# Designing a minibinder against an inositol monophosphatase family protein

The target is an inositol monophosphatase family protein from Nocardioidaceae.

Target sequence: MPLTTDAVMELMQSVAAEVITPRFRSLSQSQIHEKKPGDLVTVADREAEALLTRALQDAYPEAVILGEEHYAESPSLMGKFRAAGHGFTVDPVDGTKNFVNGSKDHAVMIAEVLDGVTVRGWIWQPEHGQAWVAERGGGVR

Starting binder sequence: MSVKEEMVDEVIEKLKKENPNLTDDQVEKLRKNLTEIAEMFKKNGIDFTNDPSQRKLLFKMLTMIGFYEVLFLQ

Backbone model:
């Protein structure tokens, strides 16, 4: 059940509206974690990654979905990603420090990789309402 | 050197620093792939030439892409 490029963007926008935007300038300290000095993660990052991963995995059962937070907790997933030949990389809140500091300059980013080549890319900035996509010729099946 | 070439070079230097065993041929493959993706985003409206914040977004996107494509080169 493949997703069109527009369908993935709609998914990103829906997930951001559900779990990212409500937390913008509305995080408690218990919802912000420092994985290591200068490297923050919030409940918004983890929930957005989980929702995006679930939806992509449902649409692409044989793909490997490599989320920034999931990768940090399971490095063996990188080997599976390389071996599968088809996968998605997910950065649910690029610019988490900006997000925590109340800056609008954060984004949801996804890339689709087929046989070592990136074939589609998505950038969504919820607080700016700006979206960009990239698609190589031929698309994804 | 154009803004696109400068941005891709900066991403490439970051990837080389993190992956010192990349060969020149692997680096050139990465450069080609990253340049192509940047052009596709430009064709779809990202203004990385005249908008510093959009340039920073694309830089971060290309860095993510490059990090994962390196896995297939090695």

Every verdict on binding here is computed from predicted structures, and neither structures nor outcomes have been measured.

## 1. Ser53Arg, Leu71Pro and Phe72Tyr

With Ser53Arg, Leu71Pro and Phe72Tyr, all in binder helix 3, the design ranks higher than the start and becomes the template. Ser53 has no lasting contact, whereas the longer arginine reaches the target's Asp105 and His128 and hydrogen-bonds to its Gln125 and Gln130. Pro71 stays against target Met78, trading contact with Phe81 for a backbone hydrogen bond to Arg82. Tyr72 keeps the old ring's packing and adds a hydrogen bond to the target's Phe81 backbone. Any of these could contribute.

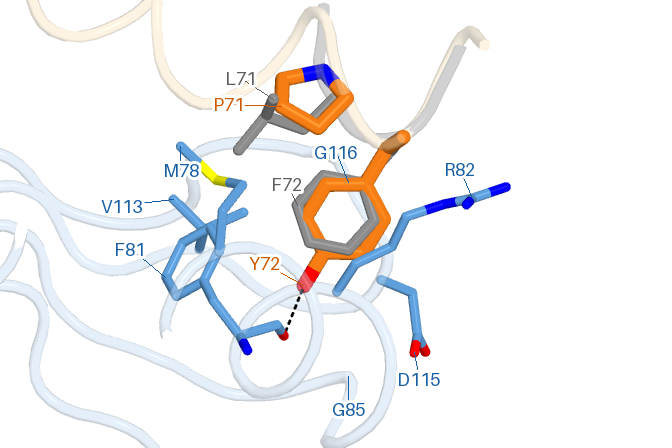
Phe72Tyr and Leu71Pro beside target Met78, Phe81 and Arg82, with old side chains gray, new ones orange and target residues blue. Throughout, dashed lines are the polar contacts of just the one model drawn; the text follows the consensus of the predictions, so the two can differ.

## 2. Arg53Leu, Phe67Leu and Pro71Leu

Arg53Leu, Phe67Leu and Pro71Leu bring a predicted loss, so the template stays. Leu53 still lies against target Asp105 and His128, but its hydrocarbon side chain cannot hydrogen-bond to the two glutamines. Leu67 loses the phenylalanine's contact with target Tyr71, while the binder's Leu71 keeps the proline's contacts. The missing hydrogen bonds are a plausible cause.

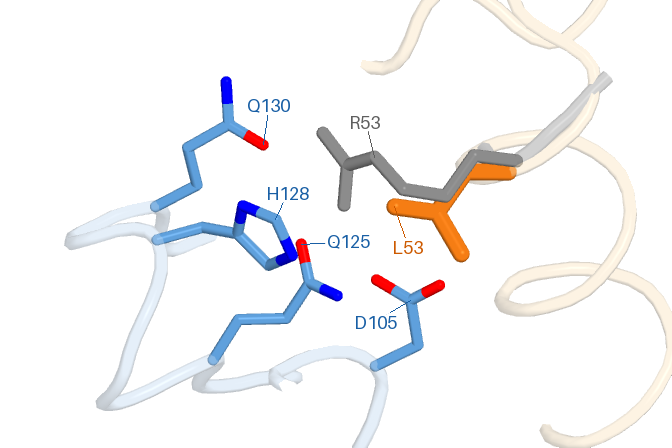
Arg53Leu with target Asp105, Gln125, His128 and Gln130.

## 3. Phe41Glu, Leu57Ile and Lys60Arg

The design carrying Phe41Glu, Leu57Ile and Lys60Arg ranks far lower. Phe41, in binder helix 2, covers a largely nonpolar patch of target strands: Gly121, Ile123, Trp132, Val133 and Ala134. Glutamate retains only Trp132, and the nearby binder residues Asn44 and Gly45 lose their hydrogen bonds. Ile57 gives up target Met109, Gln125 and Trp132 while picking up Ala107, and Arg60 preserves the salt bridge to target Asp94. Placing a charge on the nonpolar patch probably costs much, though the isoleucine may share the blame.

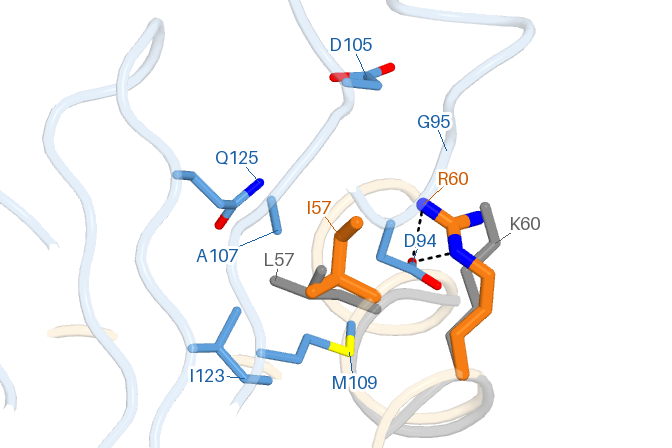
Leu57Ile and Lys60Arg near target Asp94, Ala107, Met109 and Ile123.

## 4. Met40Leu, Leu57Ala and Phe67Ala

Met40Leu, Leu57Ala and Phe67Ala leave the ranking essentially unchanged and are not carried forward. Leu40 keeps the methionine's contacts with target Ala134 and Arg136, though not Glu135. Ala57 only grazes the surface that leucine covers, and Ala67 lets go of target Tyr71. The binder's Lys60 and Met61 gain packing, which may compensate. Neither Leu57 nor Phe67 seems indispensable.

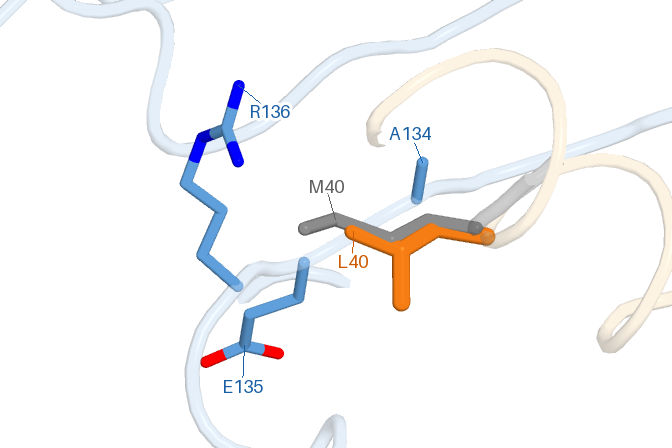
Met40Leu beside target Ala134, Glu135 and Arg136.

## 5. Glu36Phe, Asn44Ile and Leu57Trp

A large predicted loss follows Glu36Phe, Asn44Ile and Leu57Trp. No reliable binding pose emerges, so only the template's contacts can guide an explanation. There, Glu36 forms a salt bridge with target Arg136 and Asn44 hydrogen-bonds to the target's Val133 backbone, and neither nonpolar replacement can do the same. Tryptophan may also be too bulky for the space beside target Ile123 and Trp132.

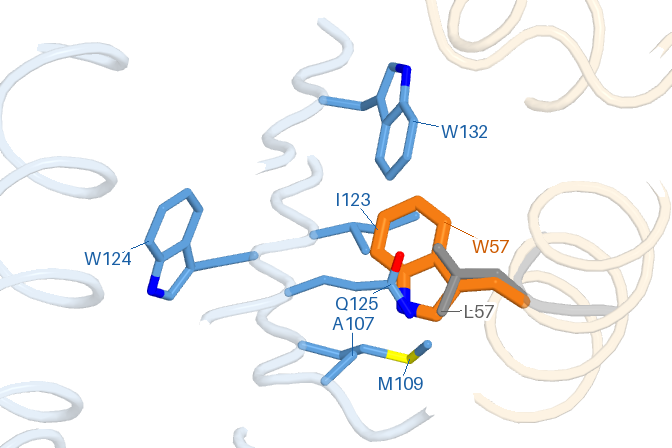
Leu57Trp, laid onto the template's pose, among target Met109, Ile123, Gln125 and Trp132.

## 6. Glu36Asp, Ile46Met and Lys60Ala

After Glu36Asp, Ile46Met and Lys60Ala, the design ranks about level with the template, which is retained. The shorter Asp36 still pairs with target Arg136. Met46, in the binder loop between helices 2 and 3, keeps target Trp132 and also reaches Ile123. Ala60 touches target Met109 but gives up the salt bridge to Asp94, suggesting that this charge pair is dispensable or offset by new packing.

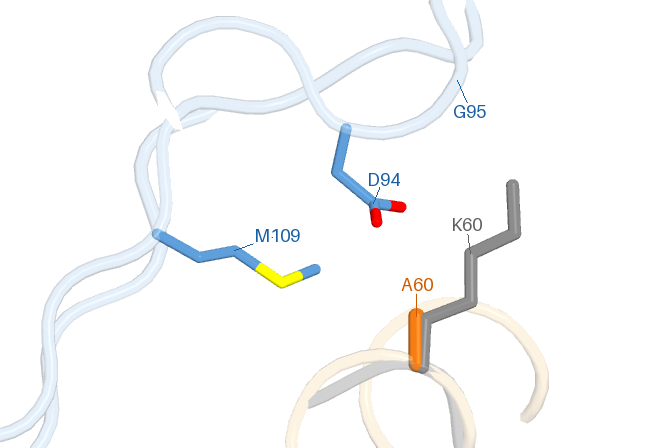
Lys60Ala near target Asp94, Gly95 and Met109.

## 7. Asn33Ser, Thr35Ser and Tyr68Val

Asn33Ser, Thr35Ser and Tyr68Val give a predicted gain, and this design becomes the template. In helix 2, position 33 loses its backbone hydrogen bond to target Arg136, while position 35 has no lasting contact before or after. In helix 3, Val68 keeps target Phe81 and Thr89 but relinquishes Leu66 and Met78. The binder's Ile37, Lys60 and Met61 gain contacts with target Thr118, Met109 and Ala111, respectively. A smaller side chain may let helix 3 settle better, but the contacts offer no clear explanation.

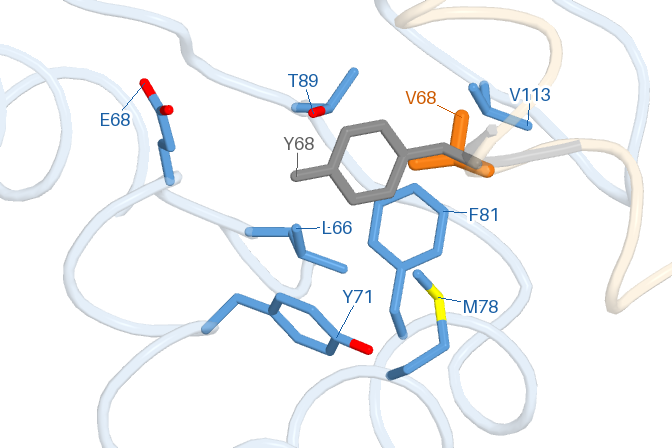
Tyr68Val among target Leu66, Met78, Phe81 and Thr89.

## 8. Arg53Leu, Leu57Ile and Glu69Asp

Together, Arg53Leu, Leu57Ile and Glu69Asp rank far below the new template. Leu53 again forfeits the hydrogen bonds to target Gln125 and Gln130, and Ile57 exchanges target Trp132 for Ile123. Glu69, in helix 3, hydrogen-bonds to both the backbone and side chain of target Thr118. Aspartate, one carbon shorter, makes neither bond. Losing polar anchors at two separate places probably matters.

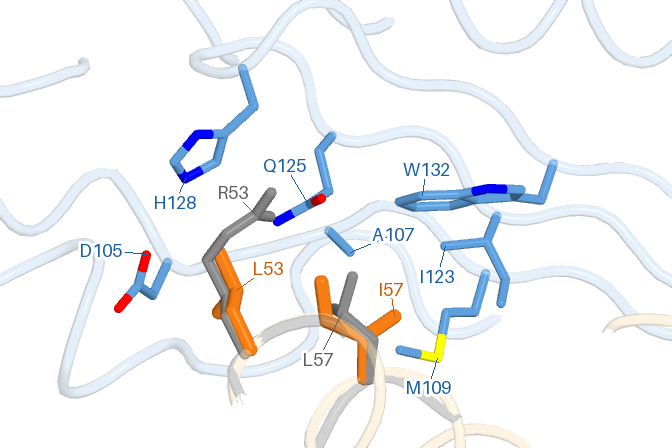
Arg53Leu and Leu57Ile with target Asp105, Ile123, Gln125, His128 and Trp132.

## 9. Glu36Gln, Leu57Asp and Ile65Ser

The combination of Glu36Gln, Leu57Asp and Ile65Ser produces a steep predicted loss, with no dependable pose. Glutamine lacks the charge that pairs with target Arg136. Asp57 would place a carboxylate where leucine lies against target Gln125 and Trp132, and Ser65 would remove nonpolar bulk from target Ala111 and Thr118. Shielding polar groups from water without giving them partners is costly, which may explain the result.

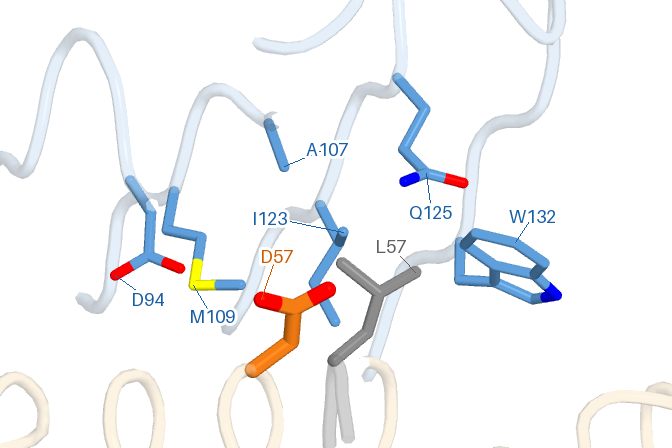
Leu57Asp, superimposed on the template's pose, near target Ile123, Gln125 and Trp132.

## 10. Asn44Asp, Gly45Arg and Lys60Trp

Asn44Asp, Gly45Arg and Lys60Trp send the design far lower in the ranking, and its placement on the target is uncertain. Unlike asparagine, aspartate cannot donate a side-chain hydrogen bond, which may matter at the target's Val133 backbone. Gly45 bonds through its own backbone to target Trp132, and its loop may need a shape that glycine adopts most easily. Trp60 replaces the partner of target Asp94 with a bulky, uncharged ring.

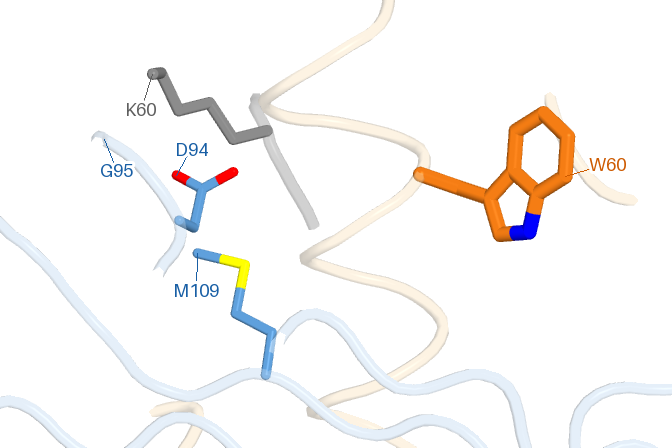
Lys60Trp, placed on the template's pose, beside target Asp94 and Met109.

## 11. Asn44Ser, Gln54Tyr and Leu57Tyr

With Asn44Ser, Gln54Tyr and Leu57Tyr, the predicted loss is large. Ser44 loses the bond to target Val133, while Tyr54 packs against target Trp132 as glutamine does. Tyr57 spreads over more of the target and hydrogen-bonds to its Asp105 and His106. However, binder Arg53 loses its bonds to target Gln125 and Gln130, and binder Gly45 its bond to Trp132. The larger ring may win its contacts by displacing more useful ones.

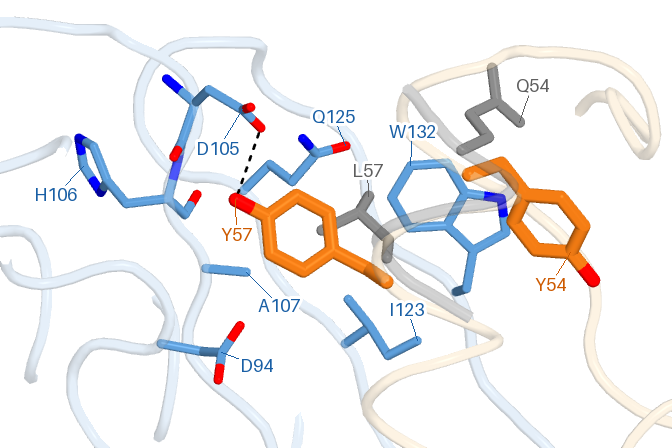
Leu57Tyr and Gln54Tyr near target Asp105, His106, Gln125 and Trp132.

## 12. Phe41Ile, Asn44Asp and Gly45Ala

Phe41Ile, Asn44Asp and Gly45Ala also rank far lower, yielding no trustworthy pose. Isoleucine is nonpolar but lacks the broad ring that spans target Gly121, Ile123 and Trp132. The other two mutations alter the neighboring residues that hydrogen-bond to target Val133 and Trp132. All three affect one patch, and their effects cannot be separated.

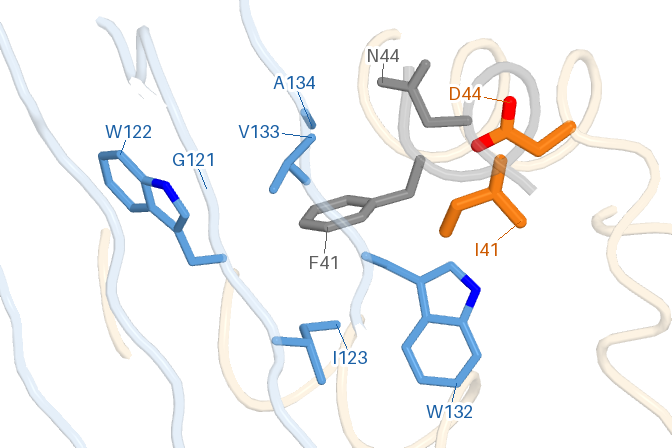
Phe41Ile and Asn44Asp, overlaid on the template's pose, against target Ile123, Trp132 and Val133.

## 13. Ile46His, Met64Ile and Glu69Asp

A heavy predicted loss accompanies Ile46His, Met64Ile and Glu69Asp, and the binder finds no convincing position. Histidine brings polarity to a nonpolar contact with target Trp132. Met64, in helix 3, lies against target Thr89, Met109 and Ile110, where a branched isoleucine may fit less well than a flexible methionine. Asp69 may again fall short of target Thr118.

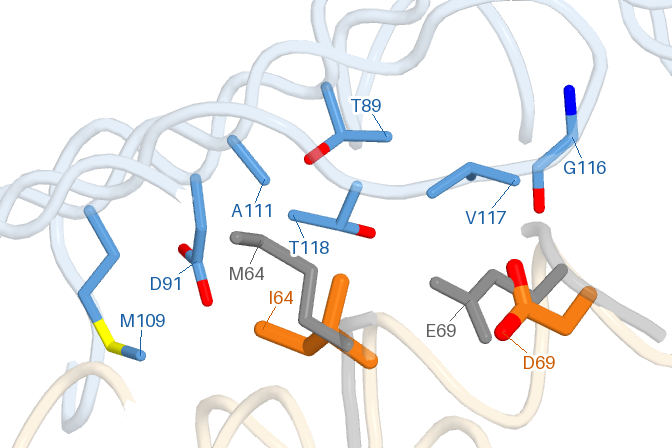
Met64Ile and Glu69Asp with target Thr89, Met109 and Thr118.

## 14. Met40Lys, Arg53Asp and Tyr72Arg

Introducing Met40Lys, Arg53Asp and Tyr72Arg ranks the design far lower. Lys40 keeps target Ala134 but loses Arg136. Asp53 abandons the arginine's hydrogen bonds and puts a negative charge close to target Asp105. Arg72 merely brushes target Arg82, losing the tyrosine's packing and its bond to the Phe81 backbone. Each new charge lands at a site bordered by a like charge, so repulsion plausibly compounds the lost contacts.

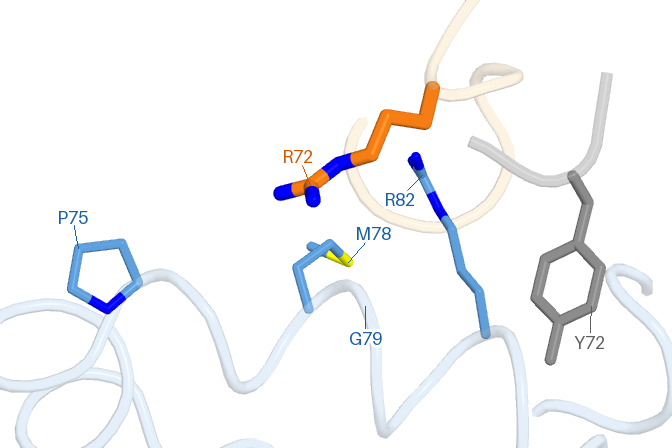
Tyr72Arg near target Met78 and Arg82, with the old binder laid onto the new pose.

## 15. Glu36Asp, Phe41His and Leu57Lys

Glu36Asp, Phe41His and Leu57Lys result in a large predicted loss and an unresolved pose. Asp36 keeps the salt bridge to target Arg136 in design 6, so suspicion falls on the other two. Histidine offers a smaller, more polar ring to the nonpolar patch under Phe41, and lysine brings a charge to the leucine's site beside target Trp132.

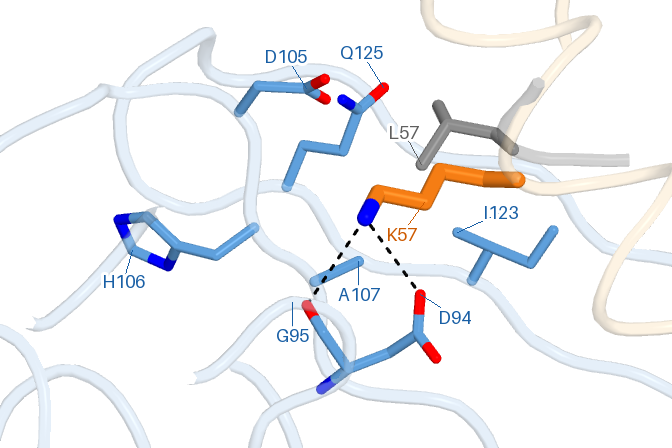
Leu57Lys near target Asp94, Asp105, Ile123 and Gln125.

## 16. Phe41Tyr, Ile46Val and Glu69Pro

The design with Phe41Tyr, Ile46Val and Glu69Pro ranks far lower, again without a credible pose. Tyrosine adds a hydroxyl that the patch around target Gly121 and Ile123 may not accommodate, and valine offers less surface to target Trp132. Proline removes the carboxylate that bonds to target Thr118 and may distort helix 3, so the subtler mutations cannot be judged alone.

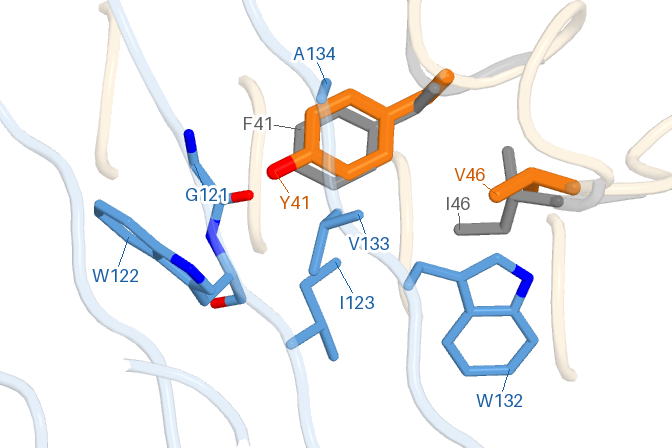
Phe41Tyr and Ile46Val beside target Gly121, Ile123 and Trp132.

## 17. Asn44Ser, Leu57Ala and Lys60Arg

Asn44Ser, Leu57Ala and Lys60Arg make no appreciable difference to the ranking, and the template stands. Here Ser44 keeps the hydrogen bond to the target's Val133 backbone, suggesting that its loss in design 11 depends on the accompanying mutations. Ala57 again makes only faint contact, and Arg60 maintains the salt bridge to target Asp94 while leaving Met109.

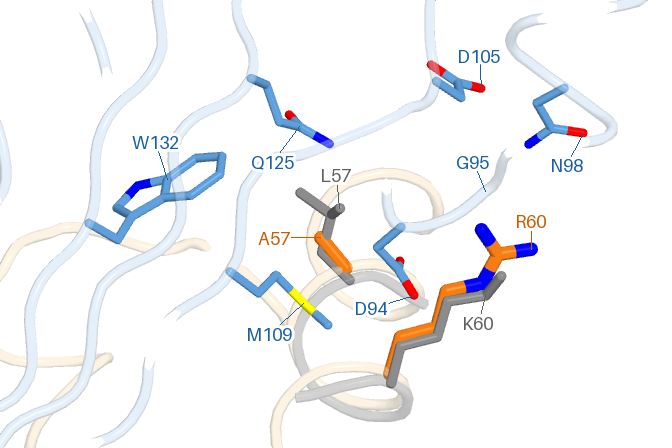
Lys60Arg and Leu57Ala near target Asp94, Met109, Gln125 and Trp132.

## What the predictions favor

Design 7 is the best overall and ranks higher than the start, with a confidently predicted interface. It carries Asn33Ser, Thr35Ser, Ser53Arg, Tyr68Val, Leu71Pro and Phe72Tyr.

Final binder sequence: MSVKEEMVDEVIEKLKKENPNLTDDQVEKLRKSLSEIAEMFKKNGIDFTNDPRQRKLLFKMLTMIGFVEVPYLQ

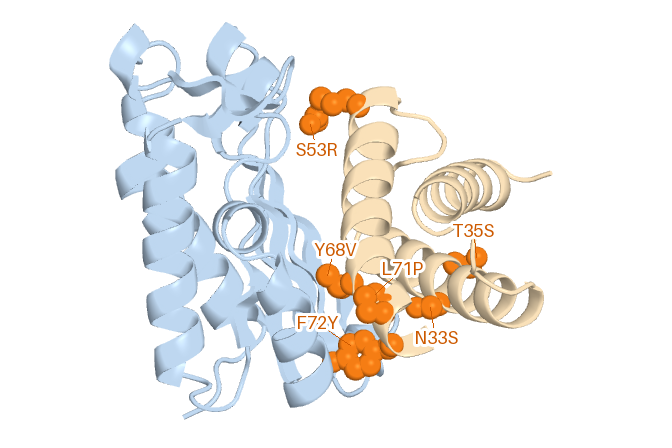
The final complex, with the target pale blue, the binder pale orange and side chains that differ from the start as orange spheres.

Because mutations always come in groups, preferences at single positions are inferences. The predictions favor a nonpolar core on the target's strands, made of binder Phe41, Ile46, Met61, Met64 and Ile65. Every design replacing Phe41 ranks far lower, as does each replacing the loop residue Gly45. Binder Val68, Pro71 and Tyr72 extend the interface over the target helix bearing Met78, Phe81 and Arg82.

Around this core, the favored polar side chains have the reach and chemistry to meet specific target partners: Arg53 for Gln125 and Gln130, Glu69 for Thr118, an acid at 36 for Arg136, and asparagine or sometimes serine at 44 for the Val133 backbone. There is latitude for leucine at binder position 40, methionine at 46, alanine at 57 and 67, and arginine or alanine at 60.

The predictions argue against polar groups in the core, a shortened Glu69, and like charges beside target Asp105, Arg82 or Arg136. At binder position 57 they favor leucine or alanine, and disfavor designs that put an aromatic, charged or beta-branched side chain there.